Changing a nanobody against a DUF192 protein

The target is the DUF192 domain-containing protein from Taylorella equigenitalis, possibly one domain of it: MTHKLIKKFSLFLLFVGLISPVYADPAQKTLIINDSKLSVEIADTPSSQQLGLMHRETLDPNHGMLFVFEEPQKLCFWMKNTLIPLSIAYIDQNFKIIDILDMQPLDETPICAKQDAQYALEVNQGWFKLNNIKIGDLIGISK

The starting nanobody binder, numbered sequentially like the target: DVQLQASGGGSVQAGGSLRLSCVASQNLSDDMILGWYRQVPGSQRERVALIHGDATLYAGSVEGRFTISRDNAKNSIYLQMNNLKPEDSAVYYCRAKDNKIYWGQGTQVTVSS

A model of the two together, with the target as the first chain:
Amino acid sequence: MTHKLIKKFSLFLLFVGLISPVYADPAQKTLIINDSKLSVEIADTPSSQQLGLMHRETLDPNHGMLFVFEEPQKLCFWMKNTLIPLSIAYIDQNFKIIDILDMQPLDETPICAKQDAQYALEVNQGWFKLNNIKIGDLIGISK
Amino acid sequence: DVQLQASGGGSVQAGGSLRLSCVASQNLSDDMILGWYRQVPGSQRERVALIHGDATLYAGSVEGRFTISRDNAKNSIYLQMNNLKPEDSAVYYCRAKDNKIYWGQGTQVTVSS
């Protein structure tokens, strides 16, 4: 005599709706620098700062990346795995540009700020010169 | 072409306040950089404040005392000037910029000791 245990299956219609991931563009902020504007991606985590603009094949002409650190410190950047010619502005805690340098694709030589900086701004090489942006210029950012 | 009309200048004692207004003849594009500049005789026009979207930029000498704002419904740009100092005395100009630059006529601000 075999007792078959009949399991009652309650049919719960789990509507596993197809949740299509909504791919939003990376959050961007607007900068005003001198008399020019720029749209930037924000790199404010260790992983985003380490990645930077690596592997990018293009960068739109008025786009860049703003690196945000918690404290003023000696900042050094390189172009490892970075395919686009870039320029970097180092920016102090008062949002003043303190150094501007050009960086060449794939060059792993560190390019360091001459003074402590709290931010770094990477743009297409030549963008600062084209827009007449100089050391001493202030940066405005959306809150 | 966009025409800009600035107003609200005047004379005030040091520590006082003024509000400058600038009305545009056409809708100001969200893509424009809007701003206020000032000039004292014998000097170049200097930037006071800029606004684009939520971003603002102030000259160091006015930071914390001046506030730029915009009202798109009124096609207007404002400059609230608080704690005015004699060195703020100048002709103030509003400006709008896209691929062209549009200037308003000036409005005189005079701050006496």
């Amino acid at each position: 005599m075999t007792h078959k245990l009949i399991k009652k299956f309650s049919l719960f219609l789990l509507f596993v709706g197809l949740i299509s991931p909504v791919y939003a563009d990376p959050a961007q902020k607007t900068l005003i620098i001198n008399d020019s504007k720029l749209s930037v991606e924000i790199a404010d985590t260790p992983s985003s700062q380490q990645l930077g603009l690596m592997h990018r094949e293009t960068l739109d002409p008025n786009h860049g990346m703003l690196f945000v650190f918690e404290e003023p410190q000696k900042l050094c950047f390189w172009m490892k795995n970075t395919l686009i010619p870039l320029s970097i502005a180092y920016i102090d805690q008062n949002f003043k540009i303190i150094d501007i340098l050009d960086m060449q694709p794939l060059d792993e030589t560190p390019i360091c700020a001459k003074q402590d900086a709290q931010y770094a701004l990477e743009v297409n090489q030549g963008w600062f010169k084209l827009n007449n942006i100089k050391i001493g210029d202030l940066i405005g950012i959306s809150k | 072409d966009v025409q800009l009309q600035a107003s609200g200048g005047g004379s005030v004692q040091a520590g006082g306040s003024l509000r400058l207004s600038c009305v545009a003849s056409q809708n100001l594009s969200d893509d424009m950089i809007l701003g206020w500049y000032r000039q004292v005789p014998g000097s170049q026009r200097e930037r006071v404040a800029l606004i684009h979207g939520d971003a603002t930029l102030y000259a160091g000498s006015v930071e914390g005392r001046f506030t730029i704002s915009r009202d798109n419904a009124k096609n207007s740009i404002y400059l609230q000037m608080n704690n005015l100092k004699p060195e703020d005395s100048a002709v103030y100009y509003c400006r709008a910029k896209d691929n062209k630059i549009y200037w308003g006529q000036g409005t005189q601000v005079t701050v006496s000791s």

All structures and binding effects described here are computed predictions, not measurements.

What does G53D, in the binder's CDR2 loop, do? Prediction: affinity rises, and the variant becomes the running best. Neither glycine nor aspartate touches the target steadily here, but neighboring Asp54 gains a hydrogen bond to the backbone of target Lys143. The effect may be indirect, since replacing a flexible glycine can reshape a loop.

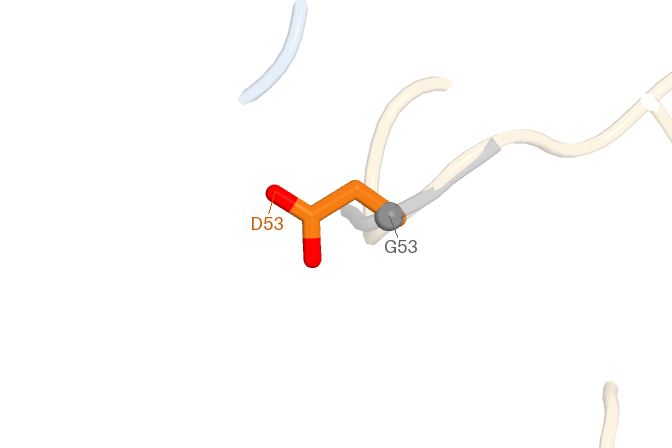
G53D, with the old side chain gray and the new one orange; target residues, blue in these close-ups, are too distant to appear here. Each close-up shows one of several predicted models, with close polar atoms joined by dashes; the discussion ignores those that don't recur across predictions.

What follows from I33V in CDR1? Prediction: the variant scores below the running best, so Ile33 stays. Isoleucine rests against target Ser36 and Lys37, whereas valine, a carbon smaller, only grazes Asp35. Binder Arg47 gains a salt bridge to Asp35, which apparently does not make up for the lost packing.

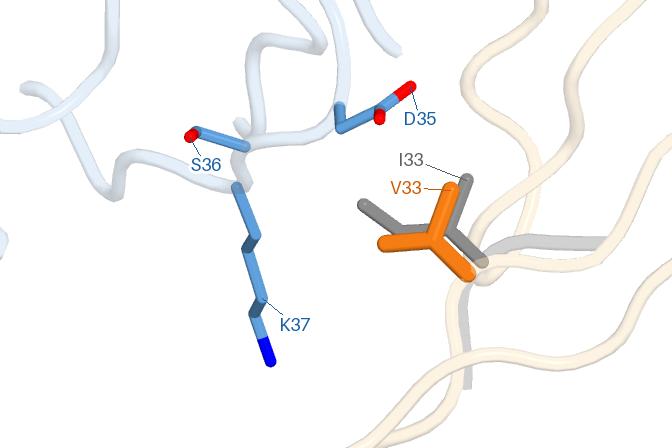
I33V beside target Asp35, Ser36 and Lys37.

How does S29D/H52V, spanning CDR1 and CDR2, compare? Prediction: affinity rises sharply, and both changes are carried forward. Position 29 has no steady target contact before or after. Val52 keeps the histidine's packing against target Ile32 and Lys37 but loses Thr30, while binder Leu57 loses target Gly140. A compact nonpolar side chain may suit Ile32 better, but the contacts do not explain so large a gain, and neither change can be credited alone.

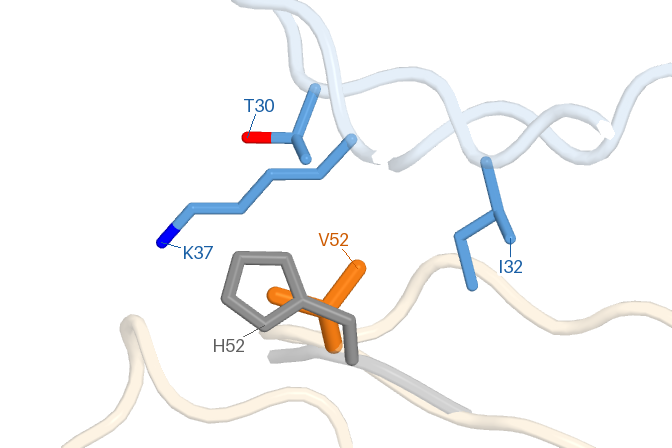
H52V beside target Thr30, Ile32 and Lys37.

What does I33V do in this background? Prediction: it scores above the running best and is kept. Valine now holds on to target Ser36 and Lys37 and adds Asp35. Binder Leu50 also reaches Asp35, and Asp53 packs and hydrogen-bonds with target Thr30, although Asp31 loses a backbone hydrogen bond to Lys37 and Asp54 loses contact with Lys143. The same change has had opposite outcomes, suggesting that the best size here depends on the rest of the binder.

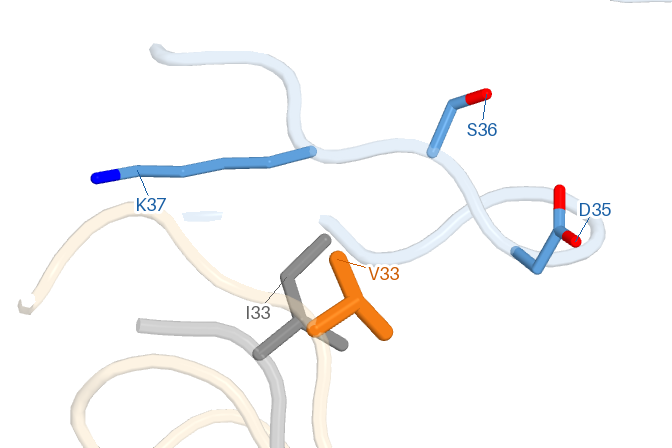
I33V with target Asp35, Ser36 and Lys37.

What about L57P in CDR2? Prediction: affinity falls steeply, and leucine stays. In the running best, Leu57 lies across a largely nonpolar patch of target Ile32, Leu138, Ile139 and Gly140. The variant has no reliable modelled placement. Proline's shorter reach and constrained backbone are plausible causes.

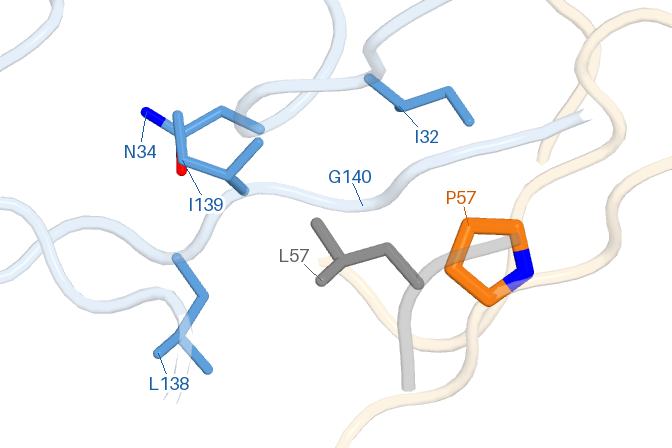
L57P near target Ile32, Asn34, Leu138, Ile139 and Gly140.

How does K97S in CDR3 fare? Prediction: far below the running best, so it is dropped. Lys97 packs against target Asp35, pairs with its charge and hydrogen-bonds to its backbone. Short, neutral serine makes no steady contact. Binder Val33 and Leu50 also lose Asp35, and Val33 loses Ser36. New bonds to Asp35 from binder Tyr37 and Arg47 seem a poor substitute for the lysine.

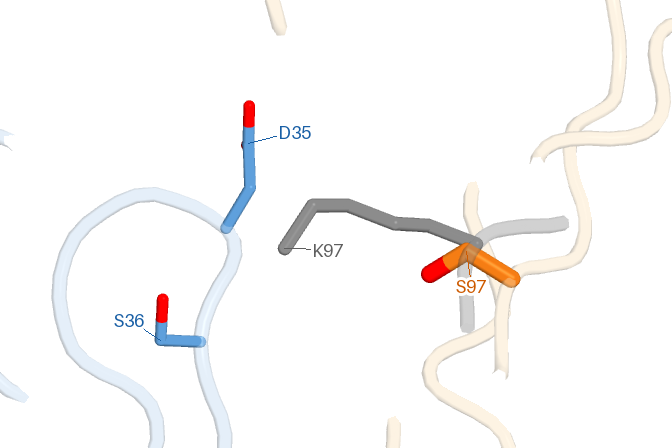
K97S with target Asp35 and Ser36.

What happens with V52P/L57F? Prediction: affinity drops a long way, and neither change is kept. Both original CDR2 residues touch target Ile32, and the variant cannot be placed with confidence. Proline may distort the loop, or phenylalanine may crowd the patch that leucine covers; the effects cannot be separated.

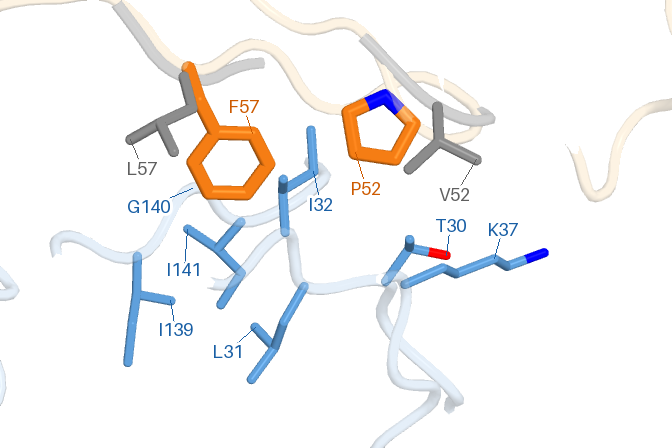
V52P/L57F laid onto the earlier design's pose, near target residues including Thr30, Ile32, Lys37 and Ile139.

Where does L50T/I51R, also in CDR2, land? Prediction: below the running best, which stands. Leu50 packs against target Ile32 and Asp35, while threonine instead hydrogen-bonds to the backbone of Asn34. Position 51 only brushes Ile32 either way. Binder Val52, Asp54 and Leu57 gain contacts, but Val33 loses target Ser36 and Asp53 loses Thr30. Trading nonpolar packing for a polar bond may be costly, though the arginine could also contribute.

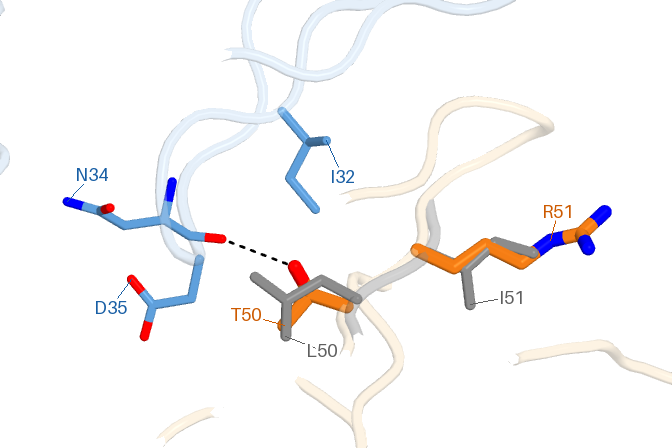
L50T/I51R beside target Ile32, Asn34 and Asp35.

What comes of D31R/L50V? Prediction: a large fall in affinity, so both are discarded. Asp31 in CDR1 forms a salt bridge with target Lys37, which the like-charged arginine hardly touches. The shorter Val50 keeps target Ile32 but loses Asp35. Binder Leu57 gains Asn34, but Val33 loses Ser36, and Asp53 loses both its Thr30 packing and its own salt bridge to Lys37. Charge repulsion and reduced packing could each be responsible.

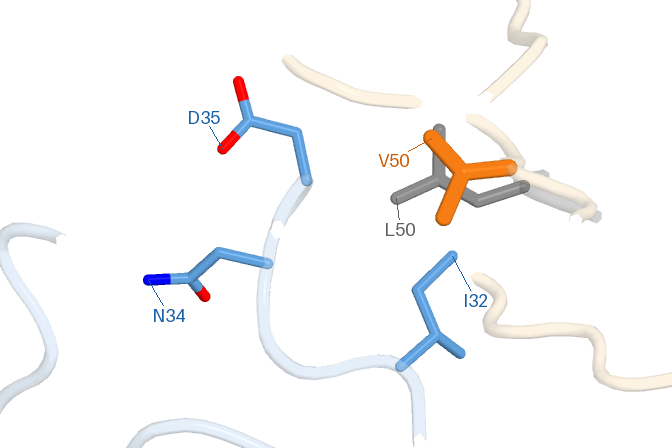
L50V beside target Ile32, Asn34 and Asp35.

What is the effect of L57Q? Prediction: it scores far below the running best and is set aside. Glutamine still touches target Ile32 and hydrogen-bonds to the backbones of Asn34 and Leu138, but gives up leucine's packing on Leu138, Ile139 and Gly140. This patch appears to value a fitted nonpolar side chain over added hydrogen bonds.

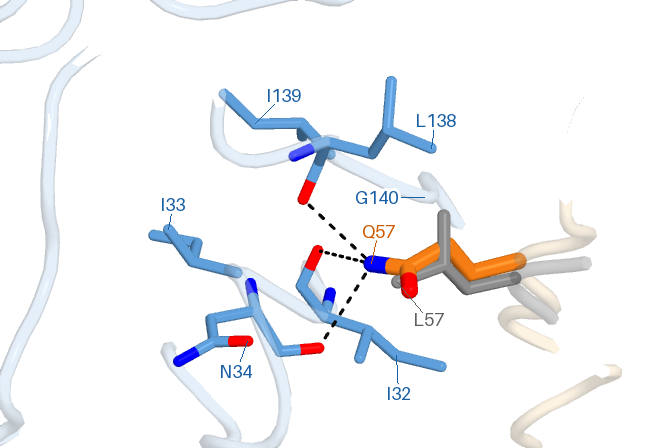
L57Q among target Ile32, Ile33, Asn34, Leu138, Ile139 and Gly140.

How about L57M/R95L? Prediction: affinity falls sharply, leaving the running best unchanged. Arg95 in CDR3 packs and forms a salt bridge with target Asp35, and leucine cannot supply that charge. Methionine keeps position 57 nonpolar but lacks leucine's branch. With no dependable pose for the variant, either change could explain the loss.

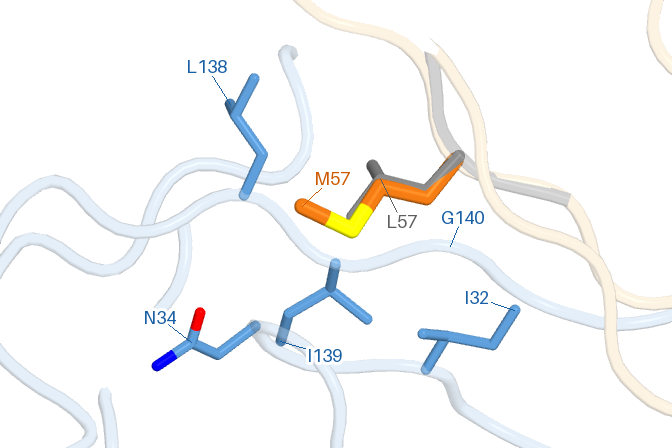
L57M near target Ile32, Asn34, Leu138, Ile139 and Gly140.

What does L50W bring? Prediction: a score far below the running best, so Leu50 remains. Tryptophan keeps target Ile32 and Asp35 and adds Asn34. However, binder Ala55 and Leu57 both lose Ile32, and Asp53 loses its salt bridge to Lys37. The bulky ring probably gains its contact by displacing the rest of CDR2.

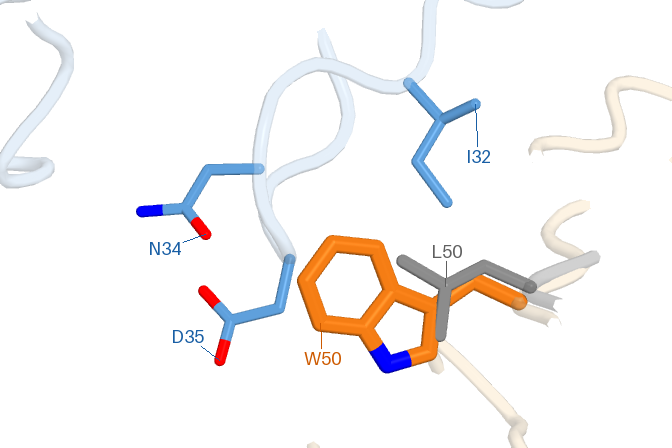
L50W beside target Ile32, Asn34 and Asp35.

How does I51F/D53R turn out? Prediction: affinity is much lower, and the pair is dropped. Position 51 remains at the fringe of target Ile32. Arg53 still touches target Thr30 but loses aspartate's hydrogen bond to it and the salt bridge to Lys37. Binder Asp31 and Tyr37 gain contacts, while Val33 and Leu50 slip off Asp35, and Val33 off Ser36. A positive charge near Lys37 is a likely cause, though it is not tested alone.

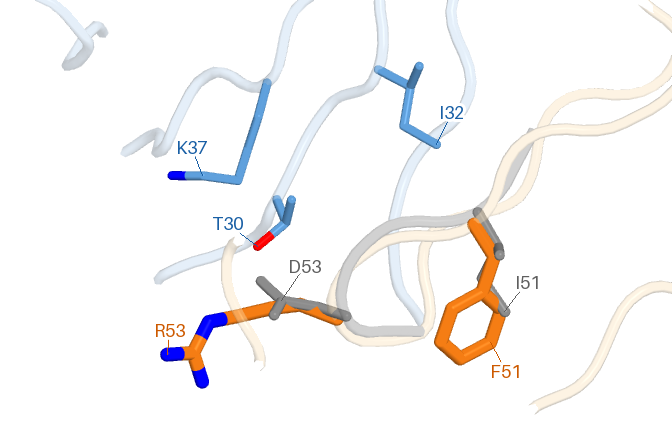
I51F/D53R with target Thr30, Ile32 and Lys37.

What results from L57F/R95K? Prediction: the variant scores far below the running best and is not kept. No trustworthy pose emerges. Lysine preserves the charge that pairs with target Asp35, though with less reach than arginine. Phenylalanine at 57 has now appeared in two variants with large predicted losses, which makes it suspect without isolating it.

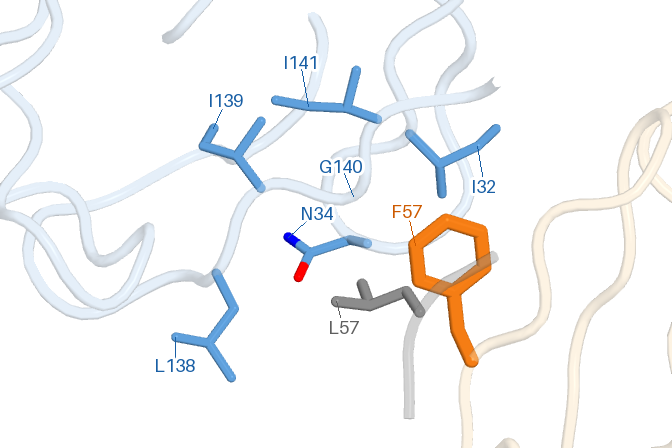
L57F near target Ile32, Asn34 and Leu138 through Ile141.

And A55Y in CDR2? Prediction: affinity falls steeply, so alanine stays. Ala55 nestles among target Thr30, Ile32, Ile141 and Ser142. The tyrosine variant has no convincing modelled placement, probably because this space is too small for a ring.

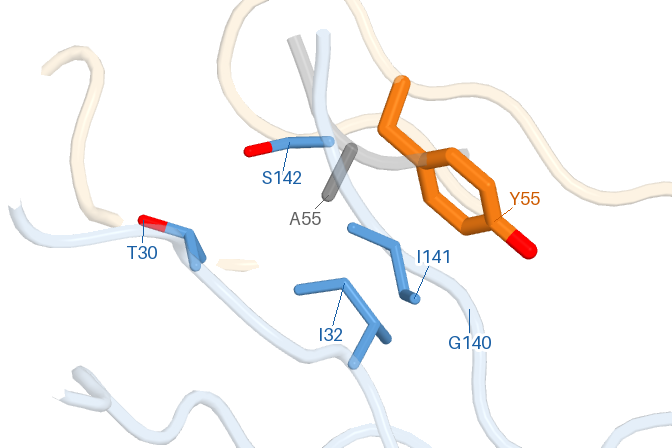
A55Y near target Thr30, Ile32, Gly140, Ile141 and Ser142.

The best design overall carries S29D/I33V/H52V/G53D. Its predicted affinity is far above that of the start, and its interface is modelled with confidence.

Its sequence: DVQLQASGGGSVQAGGSLRLSCVASQNLDDDMVLGWYRQVPGSQRERVALIVDDATLYAGSVEGRFTISRDNAKNSIYLQMNNLKPEDSAVYYCRAKDNKIYWGQGTQVTVSS

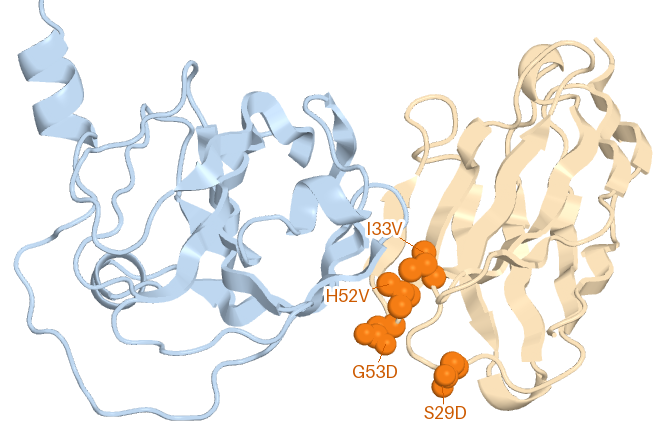
The final complex, with the target pale blue, the binder pale orange and side chains that differ from the start as orange spheres.

On this target, the predictions favor fitted nonpolar side chains around Ile32 and the strand from Leu138 to Ile141: leucine at binder positions 50 and 57, valine at 52 and a small alanine at 55. They also favor complementary charges, with binder Asp31 and Asp53 facing target Lys37, and Arg95 and Lys97 facing Asp35. Binder Arg47 adds a hydrogen bond to target Asn34, and valine is preferred at 33 only with Asp29 and Val52 present.

The predictions argue against large rings at 50 or 55, proline or glutamine at 57, and serine in place of Lys97. Less certainly, since these changes come only in pairs, they disfavor arginine near target Lys37, smaller residues at 50 and replacing Arg95. Throughout, a new contact is no sign of higher predicted affinity if existing packing or charge pairs are lost to make it.